Shaping a minibinder against a DUF2147 domain-containing protein

The target, a DUF2147 domain-containing protein from an Alphaproteobacteria bacterium, or possibly one domain of it: MRAFSRLLIALCAVTQSAAAQPGASPEGRWLTERKHGIVEIYRCGADGTLCGRLVWFRIEQGDTNTQGVDLHNPDPARRNRSLCGLVFMTGFKPAAANVWEQGELYDPESGHTYHGTINLQPDGTLRLRGYIGIPLLGESNVWTRHIGPVPPCPNH

The starting design, a minibinder of 64 residues: SEQEEEDLAEFERLKKELYRKRDAGLMSEEDVQAIIAEIAKLLETSPEAARIAMDYLKRRLSRM

A model of the two together, with the target as the first chain:
Amino acid sequence: MRAFSRLLIALCAVTQSAAAQPGASPEGRWLTERKHGIVEIYRCGADGTLCGRLVWFRIEQGDTNTQGVDLHNPDPARRNRSLCGLVFMTGFKPAAANVWEQGELYDPESGHTYHGTINLQPDGTLRLRGYIGIPLLGESNVWTRHIGPVPPCPNH
Amino acid sequence: SEQEEEDLAEFERLKKELYRKRDAGLMSEEDVQAIIAEIAKLLETSPEAARIAMDYLKRRLSRM
Repeated sequence: MRAFSRLLIALCAVTQSAAAQPGASPEGRWLTERKHGIVEIYRCGADGTLCGRLVWFRIEQGDTNTQGVDLHNPDPARRNRSLCGLVFMTGFKPAAANVWEQGELYDPESGHTYHGTINLQPDGTLRLRGYIGIPLLGESNVWTRHIGPVPPCPNH
Repeated sequence: SEQEEEDLAEFERLKKELYRKRDAGLMSEEDVQAIIAEIAKLLETSPEAARIAMDYLKRRLSRM
């Protein structure tokens, strides 16, 4: 009769705390919600300010931006710069545990700049909210952590 | 100007839709008034930003 070993295994699975892991960091590589880009988030200030750069992106059939450049930038002198390595997130300041606020978010598809907020979620995803004026006038995207190598950008 | 008239007309349409969502219990009075106040401010200070915000709001309300 081998009944003793099965009872001990079941007891260990039930008592785990649901508390968030200490030391979770938004730094690293993130796959965008629609899987069209990989973003590297990094510290860009001694106060814990975060920035983000586009380290990979996808060009789909039918896209008008076949060259992977900053085509719609409001400054004509910047329209030929590569999207690969573009710093499009700046000034995301620590506001609370797992919250960075007051960021600037540049969207190269529209050429528009928005206010930004980052929340590191308990499930290990990253919520990015871009808005105009007040947060009620905005959209959220959920990014997942990217593991493994980053593919080369198109038109490298 | 013609653009200013178009912007104000769109704002009026969006206010009506916001009130409908509030009356249906889908938005609070506080949120509706905050949105209206911010778009009104943007129309005075940055009409291009107001148009972007109104376009976003129009899409959001259509999904509710």

The site combines target strand residues, including H112, Y114, R129, G138 and E139, with a greasy loop carrying I132, G133, I134, L136 and L137. At the start, the binder's second helix lays D31, I35, E38 and I39 along that loop, while its third helix meets loop and strands through I52, A53, Y56 and R60.

All structures and binding changes here are computed predictions, not laboratory observations. Each step mutates the running best, initially the starting design, and is judged against it.

Q: Would A to Q at position 53 strengthen how the binder grips the target?

A: No, the predicted grip is far weaker. The binder's A53, on the third helix, rests against target I132, and with glutamine there the binder cannot be placed reliably. The space probably suits a methyl group and cannot take a longer, polar side chain. The mutation is dropped.

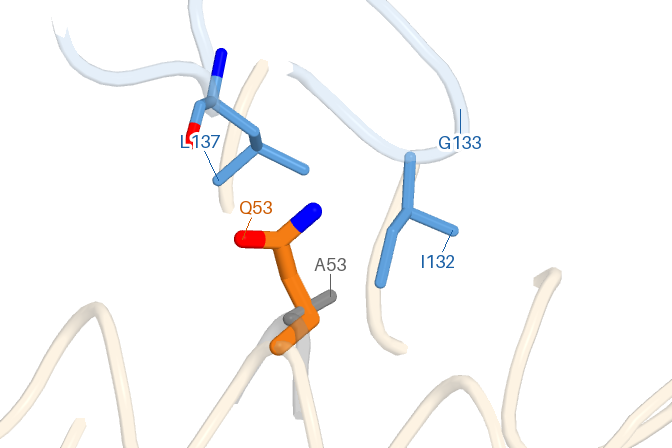
A to Q at binder position 53, with the old side chain in gray, the new one in orange and target I132, G133 and L137 in blue. In every panel, a dashed line is a polar contact in that particular model; only those that persist from model to model count as bonds in the text.

Q: Plainly, do D to N at position 31 and R to Q at position 60 together help or harm binding?

A: Neither, really, in the prediction. Binder N31 lies against target L136 as the aspartate does. Binder Q60 loses the arginine's hydrogen bond to the backbone of target L136 and only grazes the site. Meanwhile, binder A53 reaches target L137 and binder R59 forms a salt bridge with target E139, which may offset the loss. Neither mutation is kept.

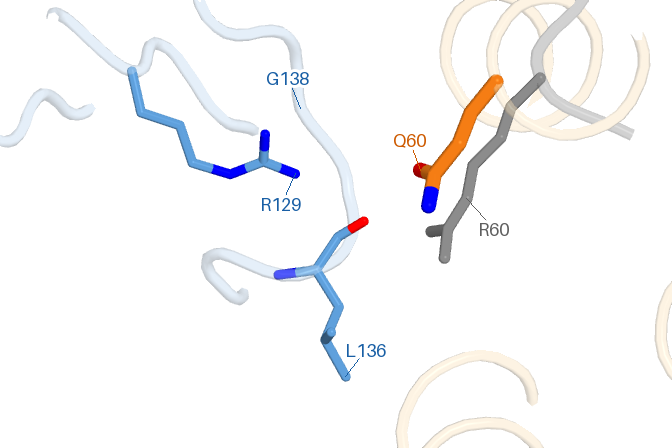
R to Q at binder position 60, with target R129, L136 and G138.

Q: What is the expected binding outcome of Y to S at position 56?

A: Probably diminished binding. The binder's tyrosine lies across target L137, G138 and E139 and hydrogen bonds to the glycine's backbone. Serine trades all this for a hydrogen bond to target E139. Binder R59 also pairs with that glutamate, while binder R60 nears the similarly charged target R129. The new polar contacts seem a poor substitute for a broad ring, and the tyrosine stays.

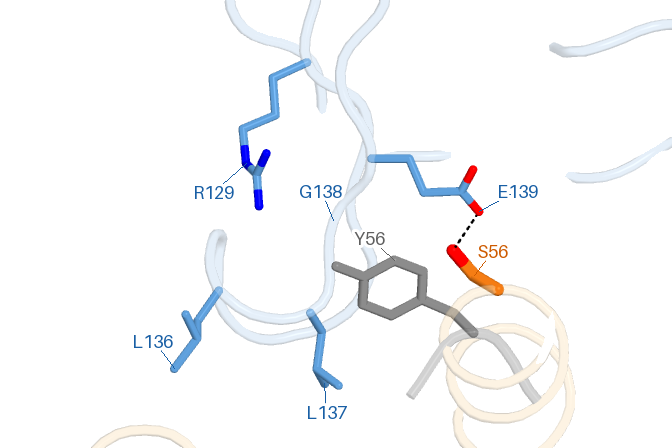
Y to S at binder position 56, with target L137, G138 and E139.

Q: Would you expect D to M at position 31, with L to M at position 42, to help this binder engage the target?

A: No, the pair is predicted to hinder engagement greatly. On the binder's second helix, M31 still meets target L136, and M42 settles against target I132, which the leucine only brushes. These contacts do not explain the loss, and neither mutation can be blamed alone. Both are dropped.

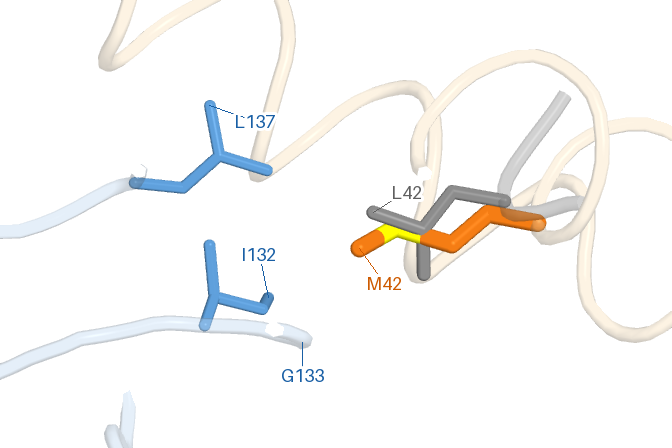
L to M at binder position 42, with target I132, G133 and L137.

Q: If we swap in R to V at position 59, does the binder hold onto the target any differently?

A: Not really; the modelled hold is about the same. Neither side chain at this third-helix position keeps a lasting contact with the target in this comparison, so there is probably little to lose. The starting design remains the running best.

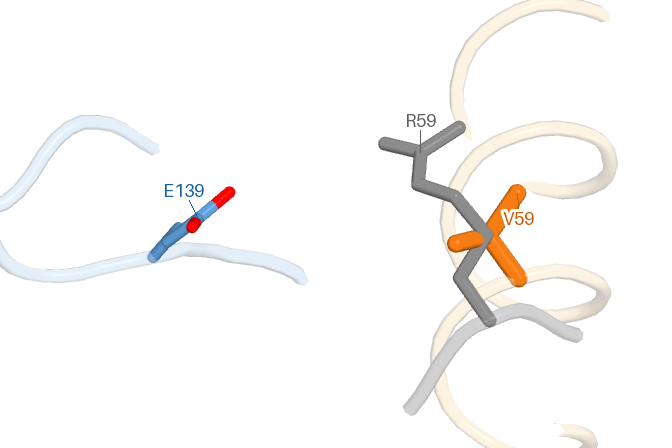
R to V at binder position 59, with target E139.

Q: Is binding increased, decreased or unchanged by R to M at position 63?

A: Essentially unchanged, as computed. Binder R63, near the end of the chain, only skims target E139, and methionine finds no stable partner. Binder R59 picks up a salt bridge with that glutamate, without evident net benefit. The mutation is not kept.

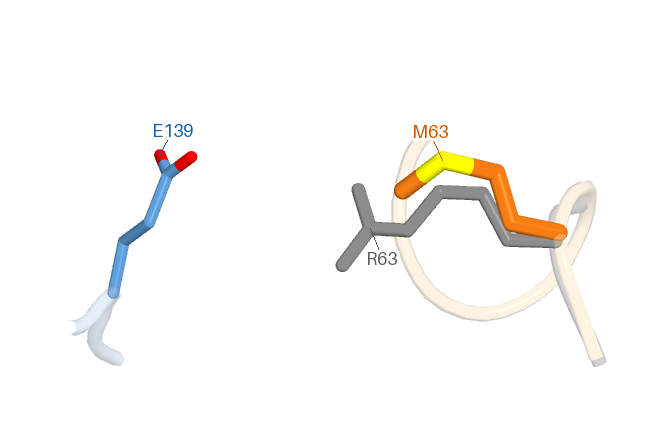
R to M at binder position 63, with target E139.

Q: Would A to L at position 49, with A to Y at position 53, strengthen the binder's grip?

A: No, the predicted grip weakens sharply. Binder A49 sits just within reach of target I132 and binder A53 lies directly against it, but the variant has no dependable placement. Crowding at position 53 would fit the glutamine result, although this step cannot separate the two mutations. Both are discarded.

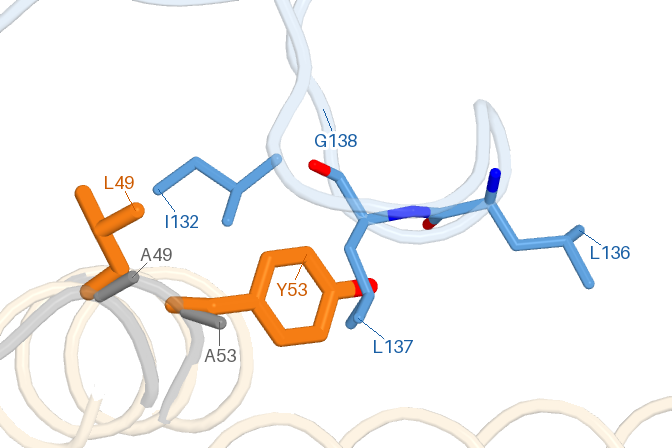
A to Y at binder position 53 and A to L at position 49, overlaid on the earlier design's pose, with target I132, L136, L137 and G138.

Q: Does R to E at position 59 help or harm binding?

A: Neither, according to the prediction. The charge reverses, yet neither residue holds a steady contact with the target. Together with the valine result, this suggests that binder position 59 contributes little. The running best is unchanged.

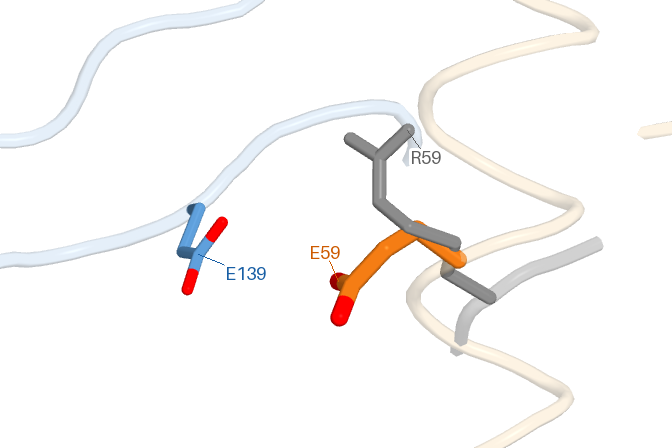
R to E at binder position 59, with target E139.

Q: What is the expected binding outcome of E to K at position 38?

A: Binding is expected to be greatly diminished. Binder E38 lies along target G133, I134 and L137, and the lysine variant yields no trustworthy bound arrangement. The glutamate has no salt bridge with the target, so a broken charge pair across the interface is not the explanation. Lysine may fit the loop poorly or upset the binder's own charge balance. The glutamate stays.

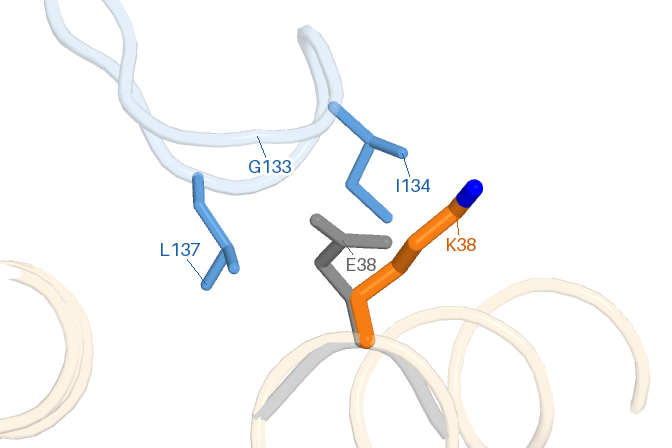
E to K at binder position 38, overlaid on the earlier design's pose, with target G133, I134 and L137.

Q: Would you expect A to M at position 49 to help the binder engage the target?

A: Yes, it is predicted to help greatly. Where alanine hardly reaches target I132, methionine spreads over target H112, Y114 and I132. Its neighbours join in: binder L42 closes on target I132, and binder E48 leans on target H112 and hydrogen bonds to it.

A flexible, nonpolar side chain probably covers ring and hydrocarbon surface that alanine leaves bare. Position 49 evidently has room, which points to the tyrosine in the earlier paired step, though branched leucine may also fit differently. This variant becomes the running best.

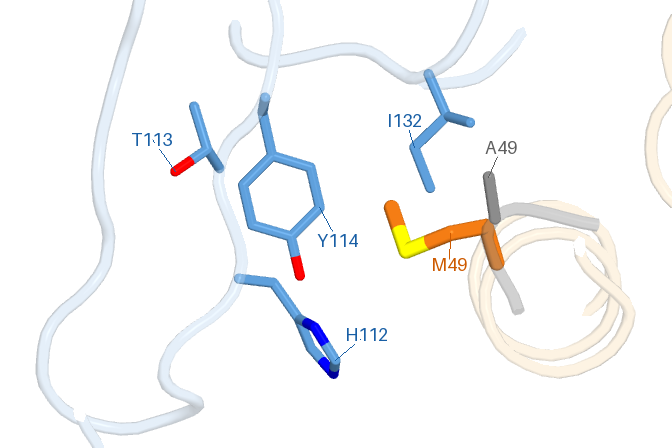
A to M at binder position 49, with target H112, T113, Y114 and I132.

Q: If we swap in Y to F at position 56, does the binder hold on any differently?

A: Yes, it is predicted to hold on better. In the running best, binder Y56 touches target I132, L137, G138 and E139 but no longer shows its backbone hydrogen bond. Phenylalanine keeps those partners and adds target Y114. Read alongside the serine result, this suggests that the ring does the work, while a hydroxyl without a partner is costly to bury. F56 is carried forward with M49.

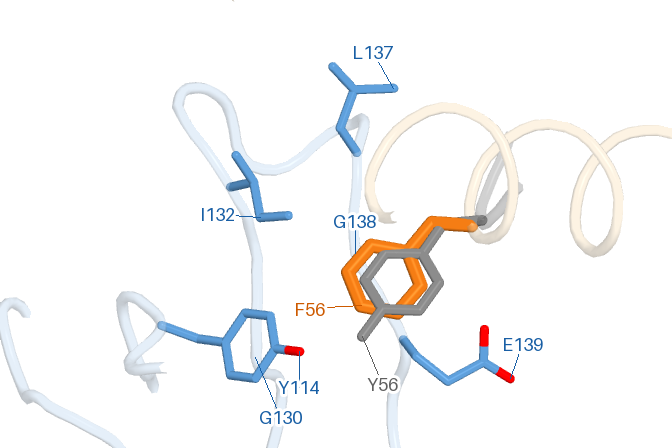
Y to F at binder position 56, with target Y114, I132, L137, G138 and E139.

Q: Is binding increased, decreased or unchanged by L to Q at position 42 together with D to E at position 55?

A: Increased, in the prediction. Binder Q42 rests on target I132 as leucine does, and binder position 55 has no lasting target contact with either acid. The new feature, binder R60 approaching target R129, brings like charges together, so the contacts leave the gain unexplained. Neither mutation can claim it alone, and both enter the running best.

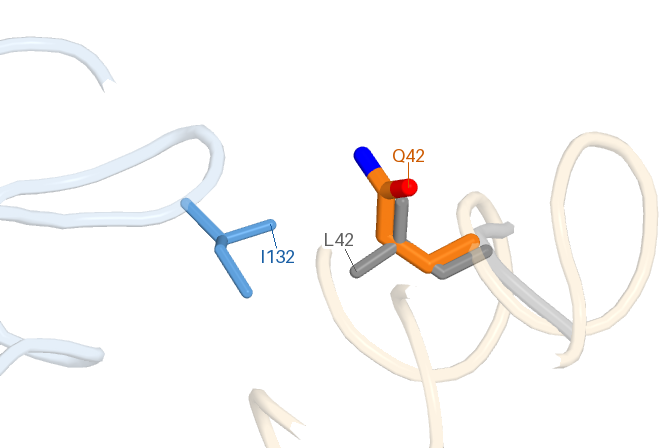
L to Q at binder position 42, with target I132.

Q: Would E to D at position 48 strengthen how the binder grips the target?

A: No, predicted binding stays roughly where it is. Aspartate is one carbon shorter, and it gives up the glutamate's hydrogen bond and close fit with target H112, leaving a glancing touch. That bond therefore seems to add little, perhaps because water competes for it. The binder keeps E48.

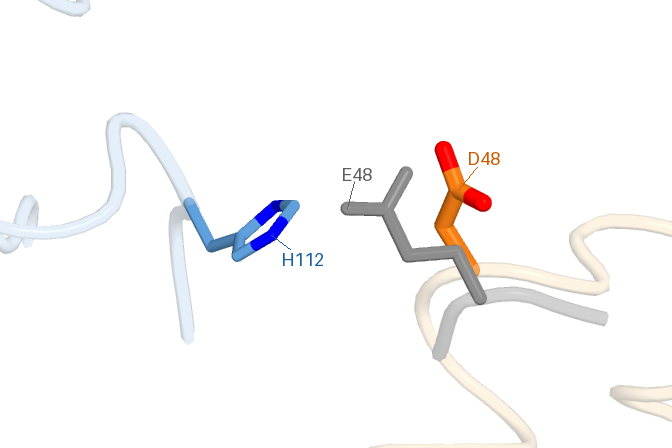
E to D at binder position 48, with target H112.

Q: Do R to Q at position 60 and R to Q at position 63 together help or harm binding?

A: Neither, really, as modelled. Binder Q60 keeps the hydrogen bond to the backbone of target L136 and replaces the like-charge encounter with target R129 by a hydrogen bond. Binder Q63, however, loses the salt bridge that the arginine now makes with target E139. The effects may cancel, or both may be small. The pair is not kept.

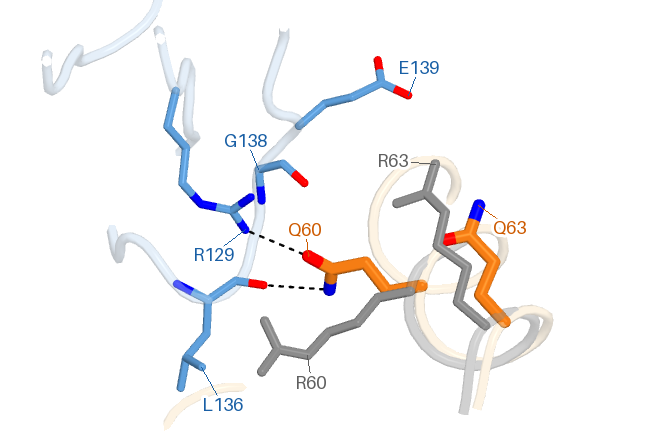
R to Q at binder positions 60 and 63, with target R129, L136, G138 and E139.

Q: What is the expected binding outcome of E to D at position 38?

A: Probably diminished binding. Aspartate keeps the charge and still meets target G133, I134 and L137, and binder L57 even gains contact with target L137, so no lost partner accounts for the result. Since lysine also fares badly, glutamate may offer a useful combination of reach and charge, and it generally suits a helix better than aspartate. The mutation is dropped.

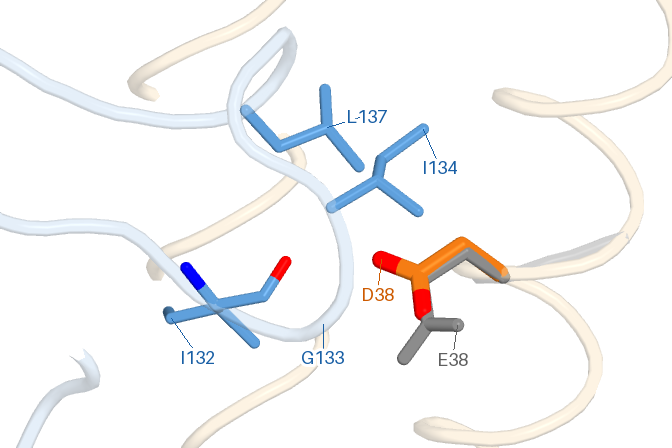
E to D at binder position 38, with the old binder overlaid on the new pose beside target I132, G133, I134 and L137.

Q: Would you expect D to G at position 31 to help the binder engage the target?

A: No, predicted engagement seems unaffected. Without a side chain, this binder position nearly loses touch with target L136. That contact appears dispensable, perhaps because binder I35 also covers the same leucine. The running best stands.

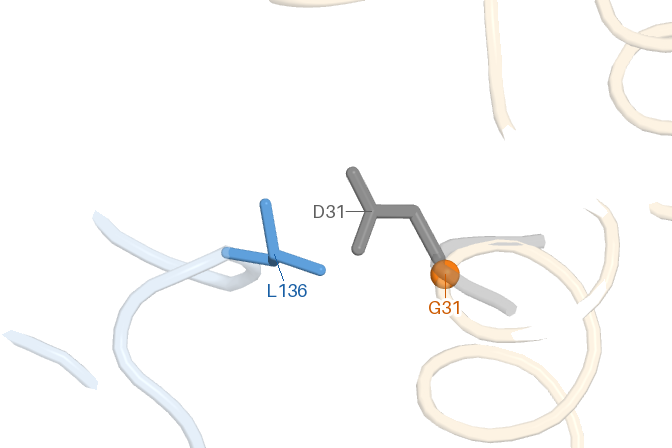
D to G at binder position 31, with target L136.

Q: If we swap in D to R at position 31 and R to Y at position 63, does the binder hold on any differently?

A: Not really; the computed hold is much as before. Binder R31 lies against target L136 despite the reversed charge, and binder Y63 gives up the salt bridge with target E139 without finding another partner. Both positions seem tolerant, in line with their single mutations. Neither change is kept.

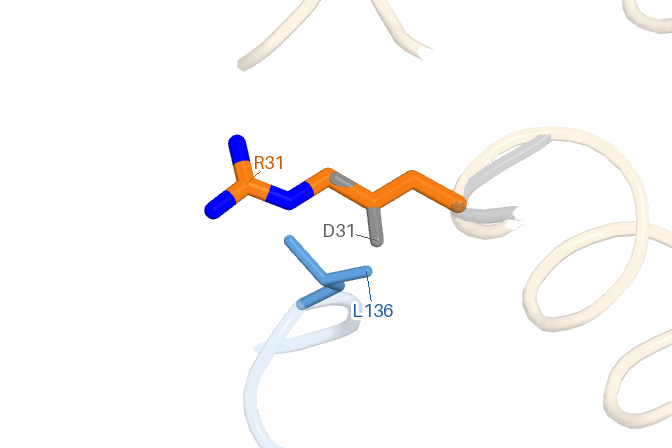
D to R at binder position 31, with the old binder overlaid on the new pose beside target L136.

The best design overall carries L to Q at position 42, A to M at position 49, D to E at position 55 and Y to F at position 56. It is predicted to bind far better than the start, and its interface is modelled with confidence.

Its sequence: SEQEEEDLAEFERLKKELYRKRDAGLMSEEDVQAIIAEIAKQLETSPEMARIAMEFLKRRLSRM

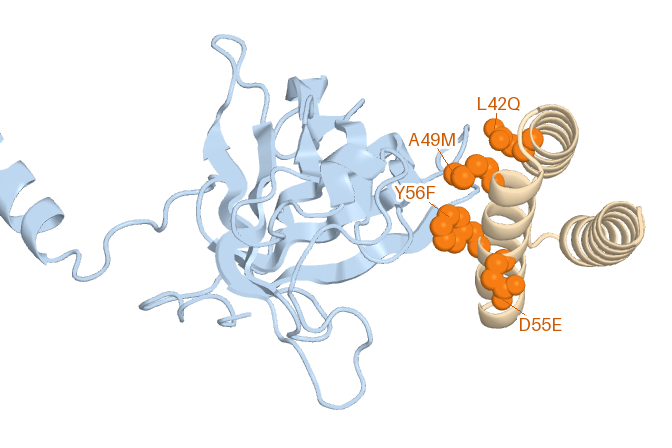
The whole final complex, with the target in pale blue, the binder in pale orange and the side chains that differ from the start as orange spheres.

Against this target, the predictions favor well-fitted nonpolar cover for its loop and the adjoining H112 and Y114. On the binder's third helix, that means a long, flexible methionine at 49, a small alanine at 53 and an aromatic ring at 56, preferably phenylalanine once M49 is present. Binder I35, I39 and I52 complete the greasy surface, though no step tests them. Glutamate is favored at binder position 38, and Q42 with E55 is favored as a pair.

Binder positions 31, 48, 59, 60 and 63 mostly tolerate change, and rearranging their hydrogen bonds and salt bridges brings no predicted gain. The predictions argue against bulk at 53, serine in place of the ring at 56, lysine or aspartate at 38, and methionines at 31 and 42 together.